# Exploring a nanobody interface with an EAL domain-containing protein

The target, an EAL domain-containing protein from Chromobacteriaceae: MHYQPQLDCRSGRVIGAEALMRWNSSALGRWVSPADFIPLAERDGFIVELGDWSMAHVMRTLRAWQDAGCLPAGFKMAINLSARQLTPALPARVACLLGETGIAPSLIELEITESYFSPDMAAMADIARQLRRLGLRLAIDDFGTGYSILAHLRHIPANTVKIDRGLTRKVLSVARDHIIMRNLIRMIRDLGMQSVCEGVETAEELAALREMGADAWQGFLSTPAVSAEEFIGFLALAPLKRAG

The starting binder, a nanobody: QVQLQESGGGLVQAGGSLRLSCAASGRDISNYDLGWYRQAPGKEREFVATIYDDGTTFYADSVKGRFTISRDNAKNTVYLQMNSLKPEDTAVYYCAAAAIEEDPEYGVELIVIYWGQGTQVTVSS

Backbone model:
Amino acid sequence: MHYQPQLDCRSGRVIGAEALMRWNSSALGRWVSPADFIPLAERDGFIVELGDWSMAHVMRTLRAWQDAGCLPAGFKMAINLSARQLTPALPARVACLLGETGIAPSLIELEITESYFSPDMAAMADIARQLRRLGLRLAIDDFGTGYSILAHLRHIPANTVKIDRGLTRKVLSVARDHIIMRNLIRMIRDLGMQSVCEGVETAEELAALREMGADAWQGFLSTPAVSAEEFIGFLALAPLKRAG
Amino acid sequence: QVQLQESGGGLVQAGGSLRLSCAASGRDISNYDLGWYRQAPGKEREFVATIYDDGTTFYADSVKGRFTISRDNAKNTVYLQMNSLKPEDTAVYYCAAAAIEEDPEYGVELIVIYWGQGTQVTVSS
């Protein structure tokens, strides 16, 4: 597992992280991209076992960081959830893992991709409510990448909306995308949710997003996703002050 | 703008000690958080220790009780005292200086990390 920091748009401080699967293939002698192995795991049904393992692994890692005393107040760990994992059995499994690790539920934010919204919206909403009753946070991921429907936001008790890098990439150069981004950020705030902008690579992009009122960001302007062993150094940066 | 140069690496027997130094130039680093990272061959870079501008320290579990980070702001220098060295401590050691800096063109607050060139530490069994 690798971790990418999420940063506050106003202060620049680390306020969370996204946990990202990484596969170091001994057969290929290199790291395999999630874009290559996640679709295969989904086709084979292995994604449920892989997703459960990754969730447990991340929660144990969080326990270690909590015990080390390096987690800032309000820190959250975002964990990606596949559609196949979003079943009636999931809340009990998450409750079990919370009990085993002893971490506060508020440290965990489960990310649901917008494309998971099926004809069975009521069942998905019920699972989401059960997860929220455990004290977890929920995020809607990949918003703005496809048939994004505002009606879905009304029915899912999410805390966060993650805005895809495809929209971020065009915020400075495409007038229509600039308008869409500004209104989306405003709507997210008006619904009482946080915005996280993905794929921020330049200070100019960040300045525009901050002006629009975005809450948080992640992207290569800070760092790509790094190992747990390197990421604990980013957690140590939480008390940073302004240079001189 | 900040340049960091490590020294003090070398070959040492297991159980031995080394003291790494990292001198900063170009800017006074008194307000920076200073740290040490290491990277063994074929592995990813990992955190070792940090010392904040107020002198508070934080260590990776793998080095607690064996390594000590310190700073001398008058000399613009950070140190890593490494005791009870193990073969697993073999790596290139990098110093780092980090702060939040305002981007001069766009005015956003960013975490900026300056890295040293690295110094090799080799612990023989």

The site spans three parts of the target: a strand and loop from Leu7 to Val14, a helix from Ala203 to Arg210 with nearby Trp217 and Leu221, and the C-terminal helix and tail from Glu229 to Gly244. Numbering is sequential along each chain, with no antibody scheme applied.

All structures and binding effects here are computed, not measured. Each variant is compared with the parent sequence, meaning the best design so far.

## 1. Tyr106Ser

If we make Tyr106Ser in CDR3, do we lose affinity?

Result: Yes, predicted affinity falls sharply. Tyr106 rests against target Ala203 and Glu204 and hydrogen-bonds to the latter. With serine, no reliable binding arrangement emerges. Serine keeps a hydroxyl but probably lacks the reach and surface of the ring.

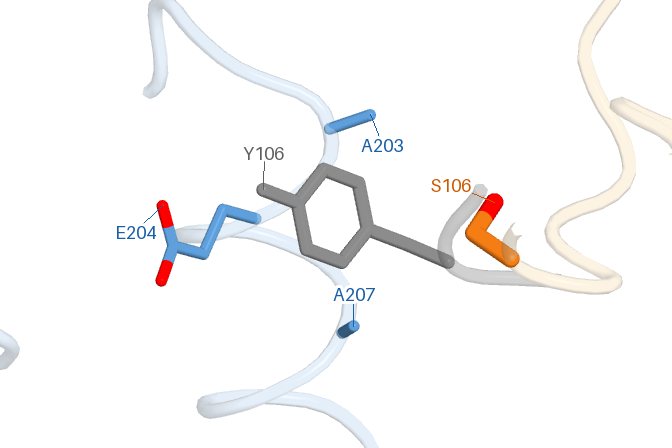
Tyr106Ser overlaid on the parent's pose, with the old side chain gray, the new one orange, and target Ala203, Glu204 and Ala207 blue. In every panel, a dashed line is a polar contact in that particular model; the text goes by what most predictions agree on, which may be fewer bonds.

## 2. Glu102Asp

What is the call on Glu102Asp in CDR3: keep, cut, or indifferent?

Result: Cut; modelled binding worsens greatly. Glu102 forms a salt bridge with target Arg242, whereas the variant cannot be placed with confidence. Aspartate has the same charge but is one carbon shorter, suggesting that reach matters.

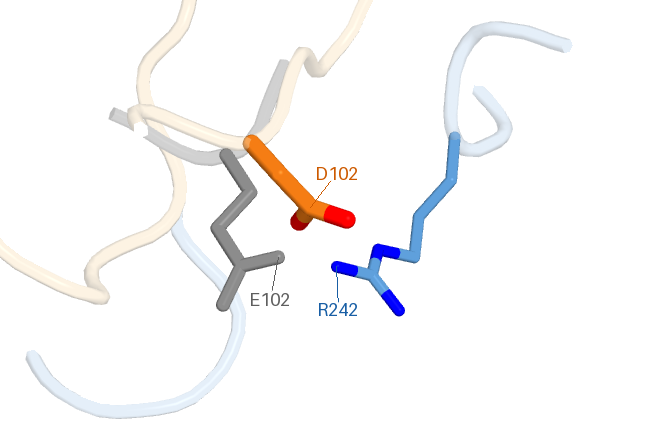
Glu102Asp overlaid on the parent's pose beside target Arg242.

## 3. Glu109Pro

Suppose we introduce Glu109Pro in CDR3. What happens to binding?

Result: Predicted binding increases. Glu109 touches target Ser11 and pairs with Arg242. Proline gives up that salt bridge and lies against target Ser11 and Gly12, while binder Ile100 gains contact with Gly12 and binder Asp53 with target Lys241. Proline may stiffen CDR3 in a shape that suits this loop. The variant becomes the parent sequence.

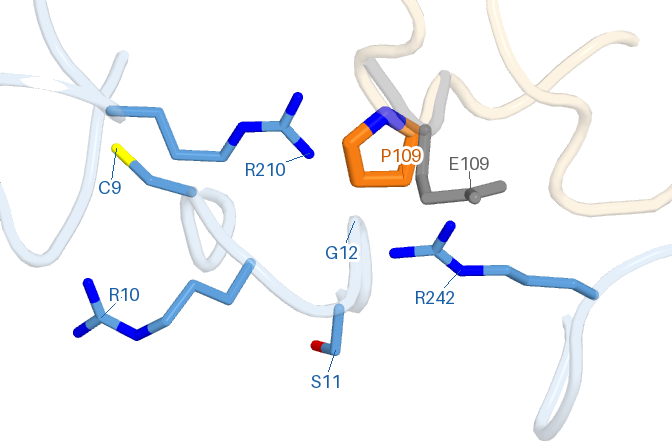
Glu109Pro with target Ser11, Gly12 and Arg242.

## 4. Ile113Thr

Does Ile113Thr in CDR3 cost us affinity?

Result: Yes, computed affinity drops steeply. Ile113 nestles against target Phe234 and Leu237, and the threonine variant finds no dependable pose. A smaller, more polar side chain plausibly covers this hydrophobic patch poorly in the present parent sequence.

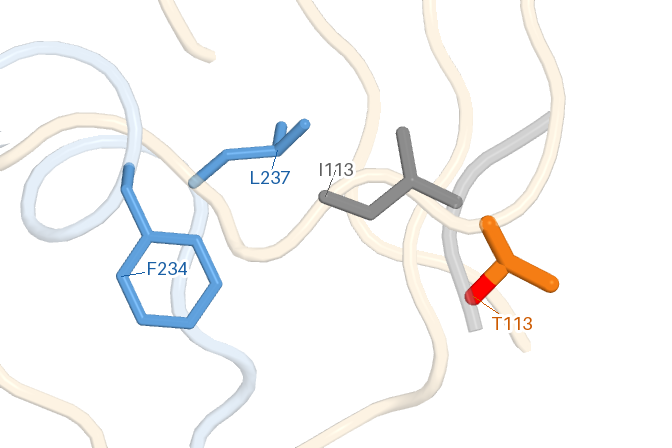
Ile113Thr overlaid on the parent's pose near target Phe234 and Leu237.

## 5. Asp33Phe

Should we keep Asp33Phe in CDR1, cut it, or be indifferent?

Result: Cut; predicted binding worsens. Aspartate touches target Pro239, and phenylalanine extends that to Leu237 and Leu240. However, framework Tyr37 loses its hydrogen bond to the target's Gly233 backbone and its contact with Leu237. The ring may gain its contacts at a neighbour's expense.

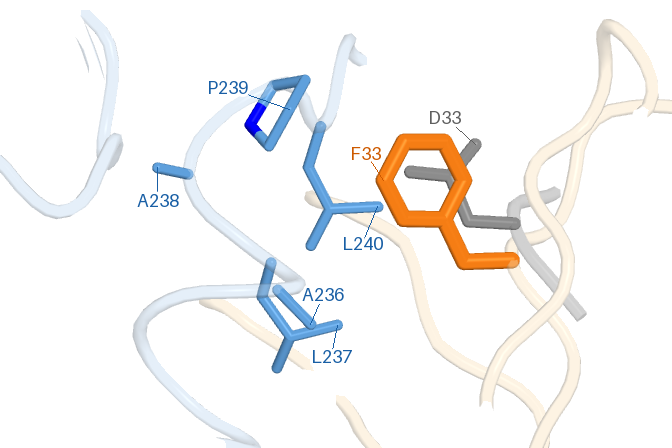
Asp33Phe with target Leu237, Pro239 and Leu240.

## 6. Asp33Asn and Phe58Val

What happens to binding if we introduce Asp33Asn together with Phe58Val in CDR2?

Result: Modelled binding increases. Where aspartate simply touches target Pro239, Asn33 hydrogen-bonds to the backbone of Leu237 and Pro239 and contacts Leu240. Its amide can donate hydrogen bonds to carbonyls, which a carboxylate cannot. Val58 only grazes target Ala68, Gly69 and Cys70, while phenylalanine rests on these and Ala236. Neither substitution can be credited alone, and both enter the parent sequence.

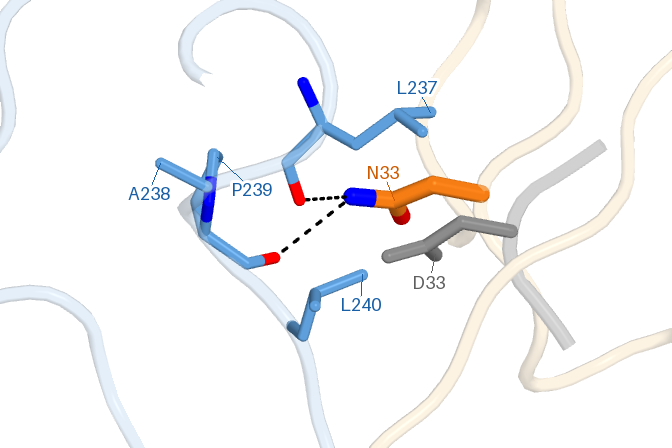
Asp33Asn with target Leu237 through Leu240.

## 7. Asn33Thr and Ile111Thr

If we make Asn33Thr and, in CDR3, Ile111Thr, do we lose affinity?

Result: Yes, a large loss is predicted. Thr33 touches target Leu237 but lacks asparagine's hydrogen bonds. Thr111 trades isoleucine's hydrophobic contacts with target Leu7, Phe234 and Leu240 for hydrogen bonds to Gly12 and contact with Val14, and the binder shifts. The new polar bonds apparently do not compensate.

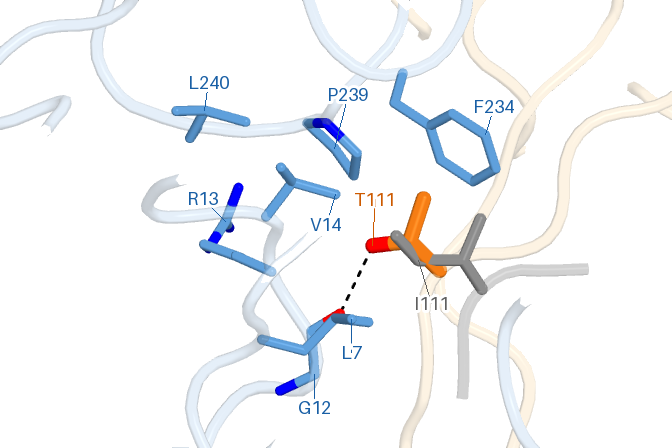
Ile111Thr with target Leu7, Gly12, Val14 and Phe234.

## 8. Tyr32Phe, Asp103Val and Pro109Ile

Keep, cut, or indifferent: Tyr32Phe in CDR1, with Asp103Val and Pro109Ile in CDR3?

Result: Cut; computed binding is much weaker. Position 32 loses its hold on target Ala243, and position 103 on target Ala203. Ile109 retains target Ser11 but not Gly12. Each substitution sheds a contact, so no single cause stands out.

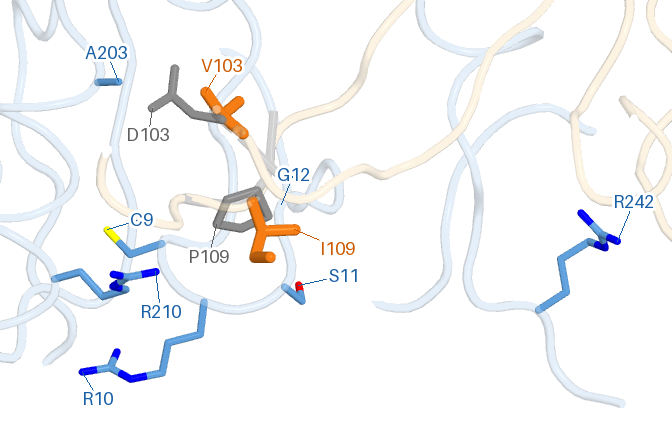
Pro109Ile and Asp103Val with target Ser11, Gly12 and Ala203.

## 9. Val58Phe and Val112Thr

Suppose we introduce Val58Phe along with Val112Thr in CDR3. How does binding respond?

Result: Predicted binding decreases. The restored phenylalanine, like valine, only brushes the target around Ala68 and Cys70. Position 112 has no persistent target contact with either side chain, and binder Asn33 and Thr50 actually gain interactions. The contacts do not explain this decline.

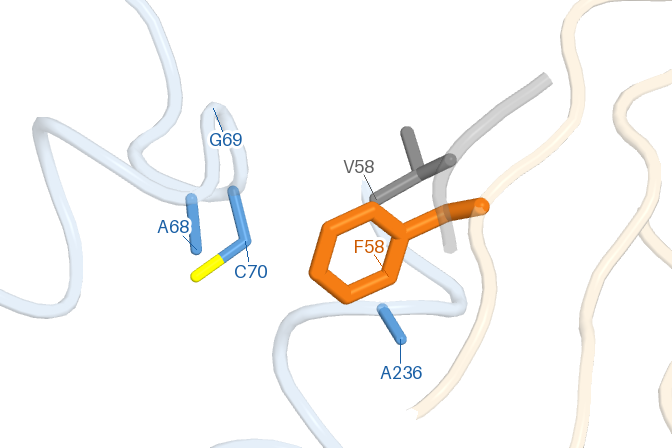
Val58Phe with target Ala68, Cys70 and Ala236.

## 10. Asn31Asp, Asn33Tyr and Pro109His

Do we lose affinity with Asn31Asp and Asn33Tyr in CDR1, plus Pro109His?

Result: Yes, modelled affinity falls a long way. Position 31 loses its faint contact with target Lys241 and Gly244. Tyr33 leans on target Leu237 and Pro239 without asparagine's hydrogen bonds, and His109 merely skims the loop that proline sits against. The binder shifts, and its Tyr32, Tyr52 and Asp53 lose packing along the target's tail. Added bulk at 33 or 109 may be responsible.

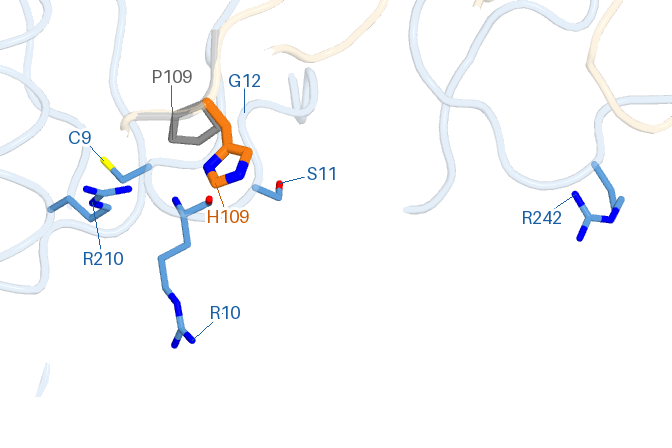
Pro109His with target Arg10, Ser11 and Gly12.

## 11. Val58Phe, Glu101Asp and Ile113Val

What is the call on Val58Phe combined with Glu101Asp and Ile113Val in CDR3?

Result: Cut; predicted binding worsens severely. Position 58 loses its light contact with the target. Position 101 moves from near target Ala243 to Arg133, and position 113 from target Leu237 to Cys96. These new partners reflect a displaced binder, though which substitution drives the move is unclear.

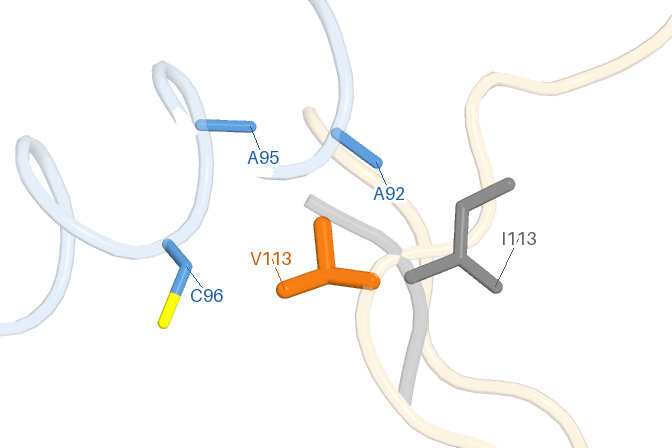
Ile113Val, with the parent overlaid on the variant's pose, near target Ala92, Ala95 and Cys96.

## 12. Asn31Tyr, Ala98Phe and Val108Ile

What happens to binding if we introduce Asn31Tyr with the CDR3 substitutions Ala98Phe and Val108Ile?

Result: Computed binding decreases sharply. Position 31 stays peripheral, now grazing target Leu240, and Phe98 touches target Leu237 as alanine does. Ile108 adds target Arg210 to valine's contacts with Ala203, Leu206 and Ala207. Yet binder Asn33 loses its hydrogen bonds to the target backbone, and binder Tyr32 leaves target Ala243. The larger side chains may unseat CDR1.

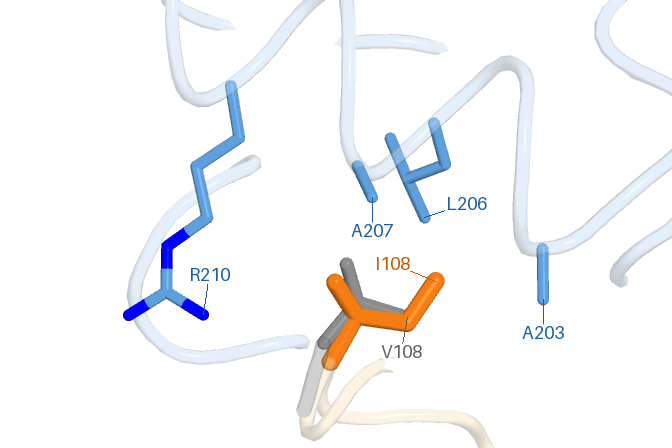
Val108Ile with target Ala203, Leu206, Ala207 and Arg210.

## 13. Ile29Val, Tyr52Arg and Ile113Thr

If we make Ile29Val in CDR1, Tyr52Arg in CDR2 and Ile113Thr, do we lose affinity?

Result: No, we gain predicted affinity. Position 29 has no lasting target contact either way. Arg52 gives up tyrosine's hydrogen bond to the target's Ala236 backbone and contact with Pro239, just brushing Cys70. Binder Thr50 now bonds to that backbone, and Asn33 switches a hydrogen bond from target Pro239 to Ala238. Thr113 touches target Leu237 more lightly than isoleucine does.

Ile113Thr alone is very costly in variant 4, so its effect may depend on its surroundings, or its companions may outweigh it. All three substitutions join the parent sequence.

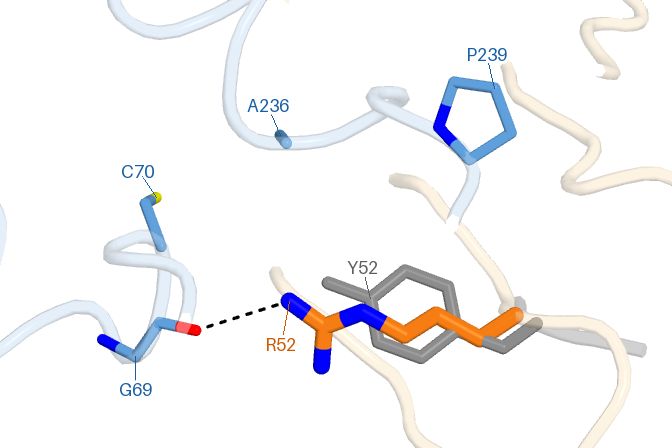
Tyr52Arg with target Cys70, Ala236 and Pro239.

## 14. Gly107Trp and Ile111Trp

Keep, cut, or indifferent: Gly107Trp and Ile111Trp in CDR3?

Result: Cut; modelled binding is far weaker. Trp107 preserves glycine's backbone hydrogen bond to target Arg210. Trp111 keeps target Leu7 and Pro239 and adds Val14, Phe234 and Ala238. Meanwhile, binder Ala98, Ile100 and Tyr106 lose contact with target Pro239, Leu240 and Ala207, respectively. One or both bulky rings probably distort the fit of CDR3.

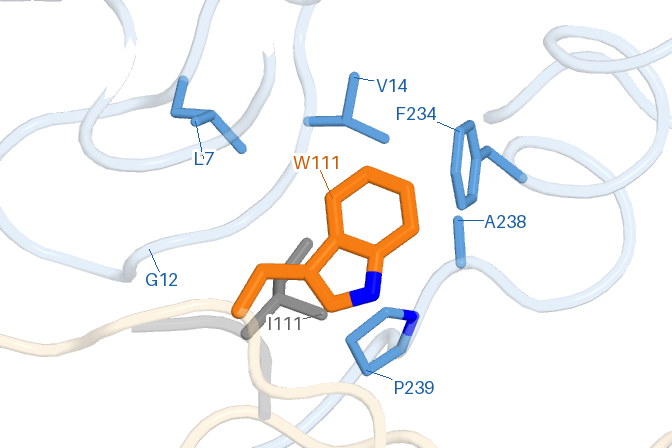
Ile111Trp with target Leu7, Val14, Phe234 and Pro239.

## 15. Leu34Trp

Suppose we introduce Leu34Trp in CDR1. What happens to binding?

Result: Predicted binding stays about level. Both side chains scarcely reach target Leu237, which may explain the indifference. A new hydrogen bond from binder Asn31 to the target's Arg242 backbone brings no clear benefit, and the parent sequence stands.

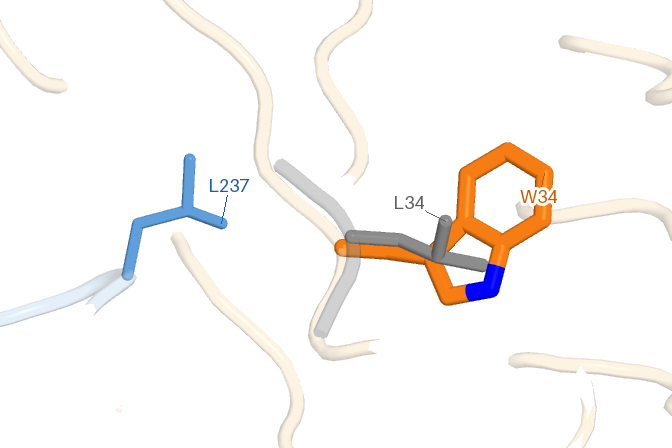
Leu34Trp with target Leu237.

## What this target wants from a binder

The best design overall is variant 13: QVQLQESGGGLVQAGGSLRLSCAASGRDVSNYNLGWYRQAPGKEREFVATIRDDGTTVYADSVKGRFTISRDNAKNTVYLQMNSLKPEDTAVYYCAAAAIEEDPEYGVPLIVTYWGQGTQVTVSS

It carries Ile29Val, Asp33Asn, Tyr52Arg, Phe58Val, Glu109Pro and Ile113Thr. Its interface is modelled with confidence, and it is predicted to bind far better than the starting nanobody.

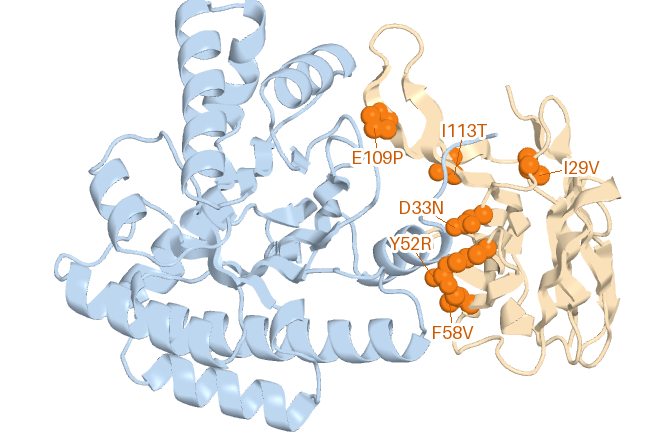
The final complex, with the target pale blue, the binder pale orange, and side chains that differ from the start as orange spheres.

The predictions favor a CDR3 that bridges all three parts of the site. Single substitutions give the clearest evidence: tyrosine at 106 against target Ala203 and Glu204, glutamate at 102 reaching target Arg242, and proline at 109 against target Ser11 and Gly12. In the model, aliphatic Val108, Leu110 and Ile111 cover hydrophobic surface including target Leu206, Trp217 and Leu7, while binder Ile100 pairs its backbone with the target's tail.

Outside CDR3, the favored design has Tyr32 against target Ala243, Asp53 paired with target Lys241, and Asn33, Tyr37 and Thr50 hydrogen-bonded to the target's C-terminal backbone. A compact amide appears to suit position 33, although that evidence comes from combined substitutions.

The predictions discourage shortening 102 or 106, placing aromatic rings at 33, and combinations that make 111 polar or bulky. Extra local contact is a poor guide when it comes with lost interactions elsewhere.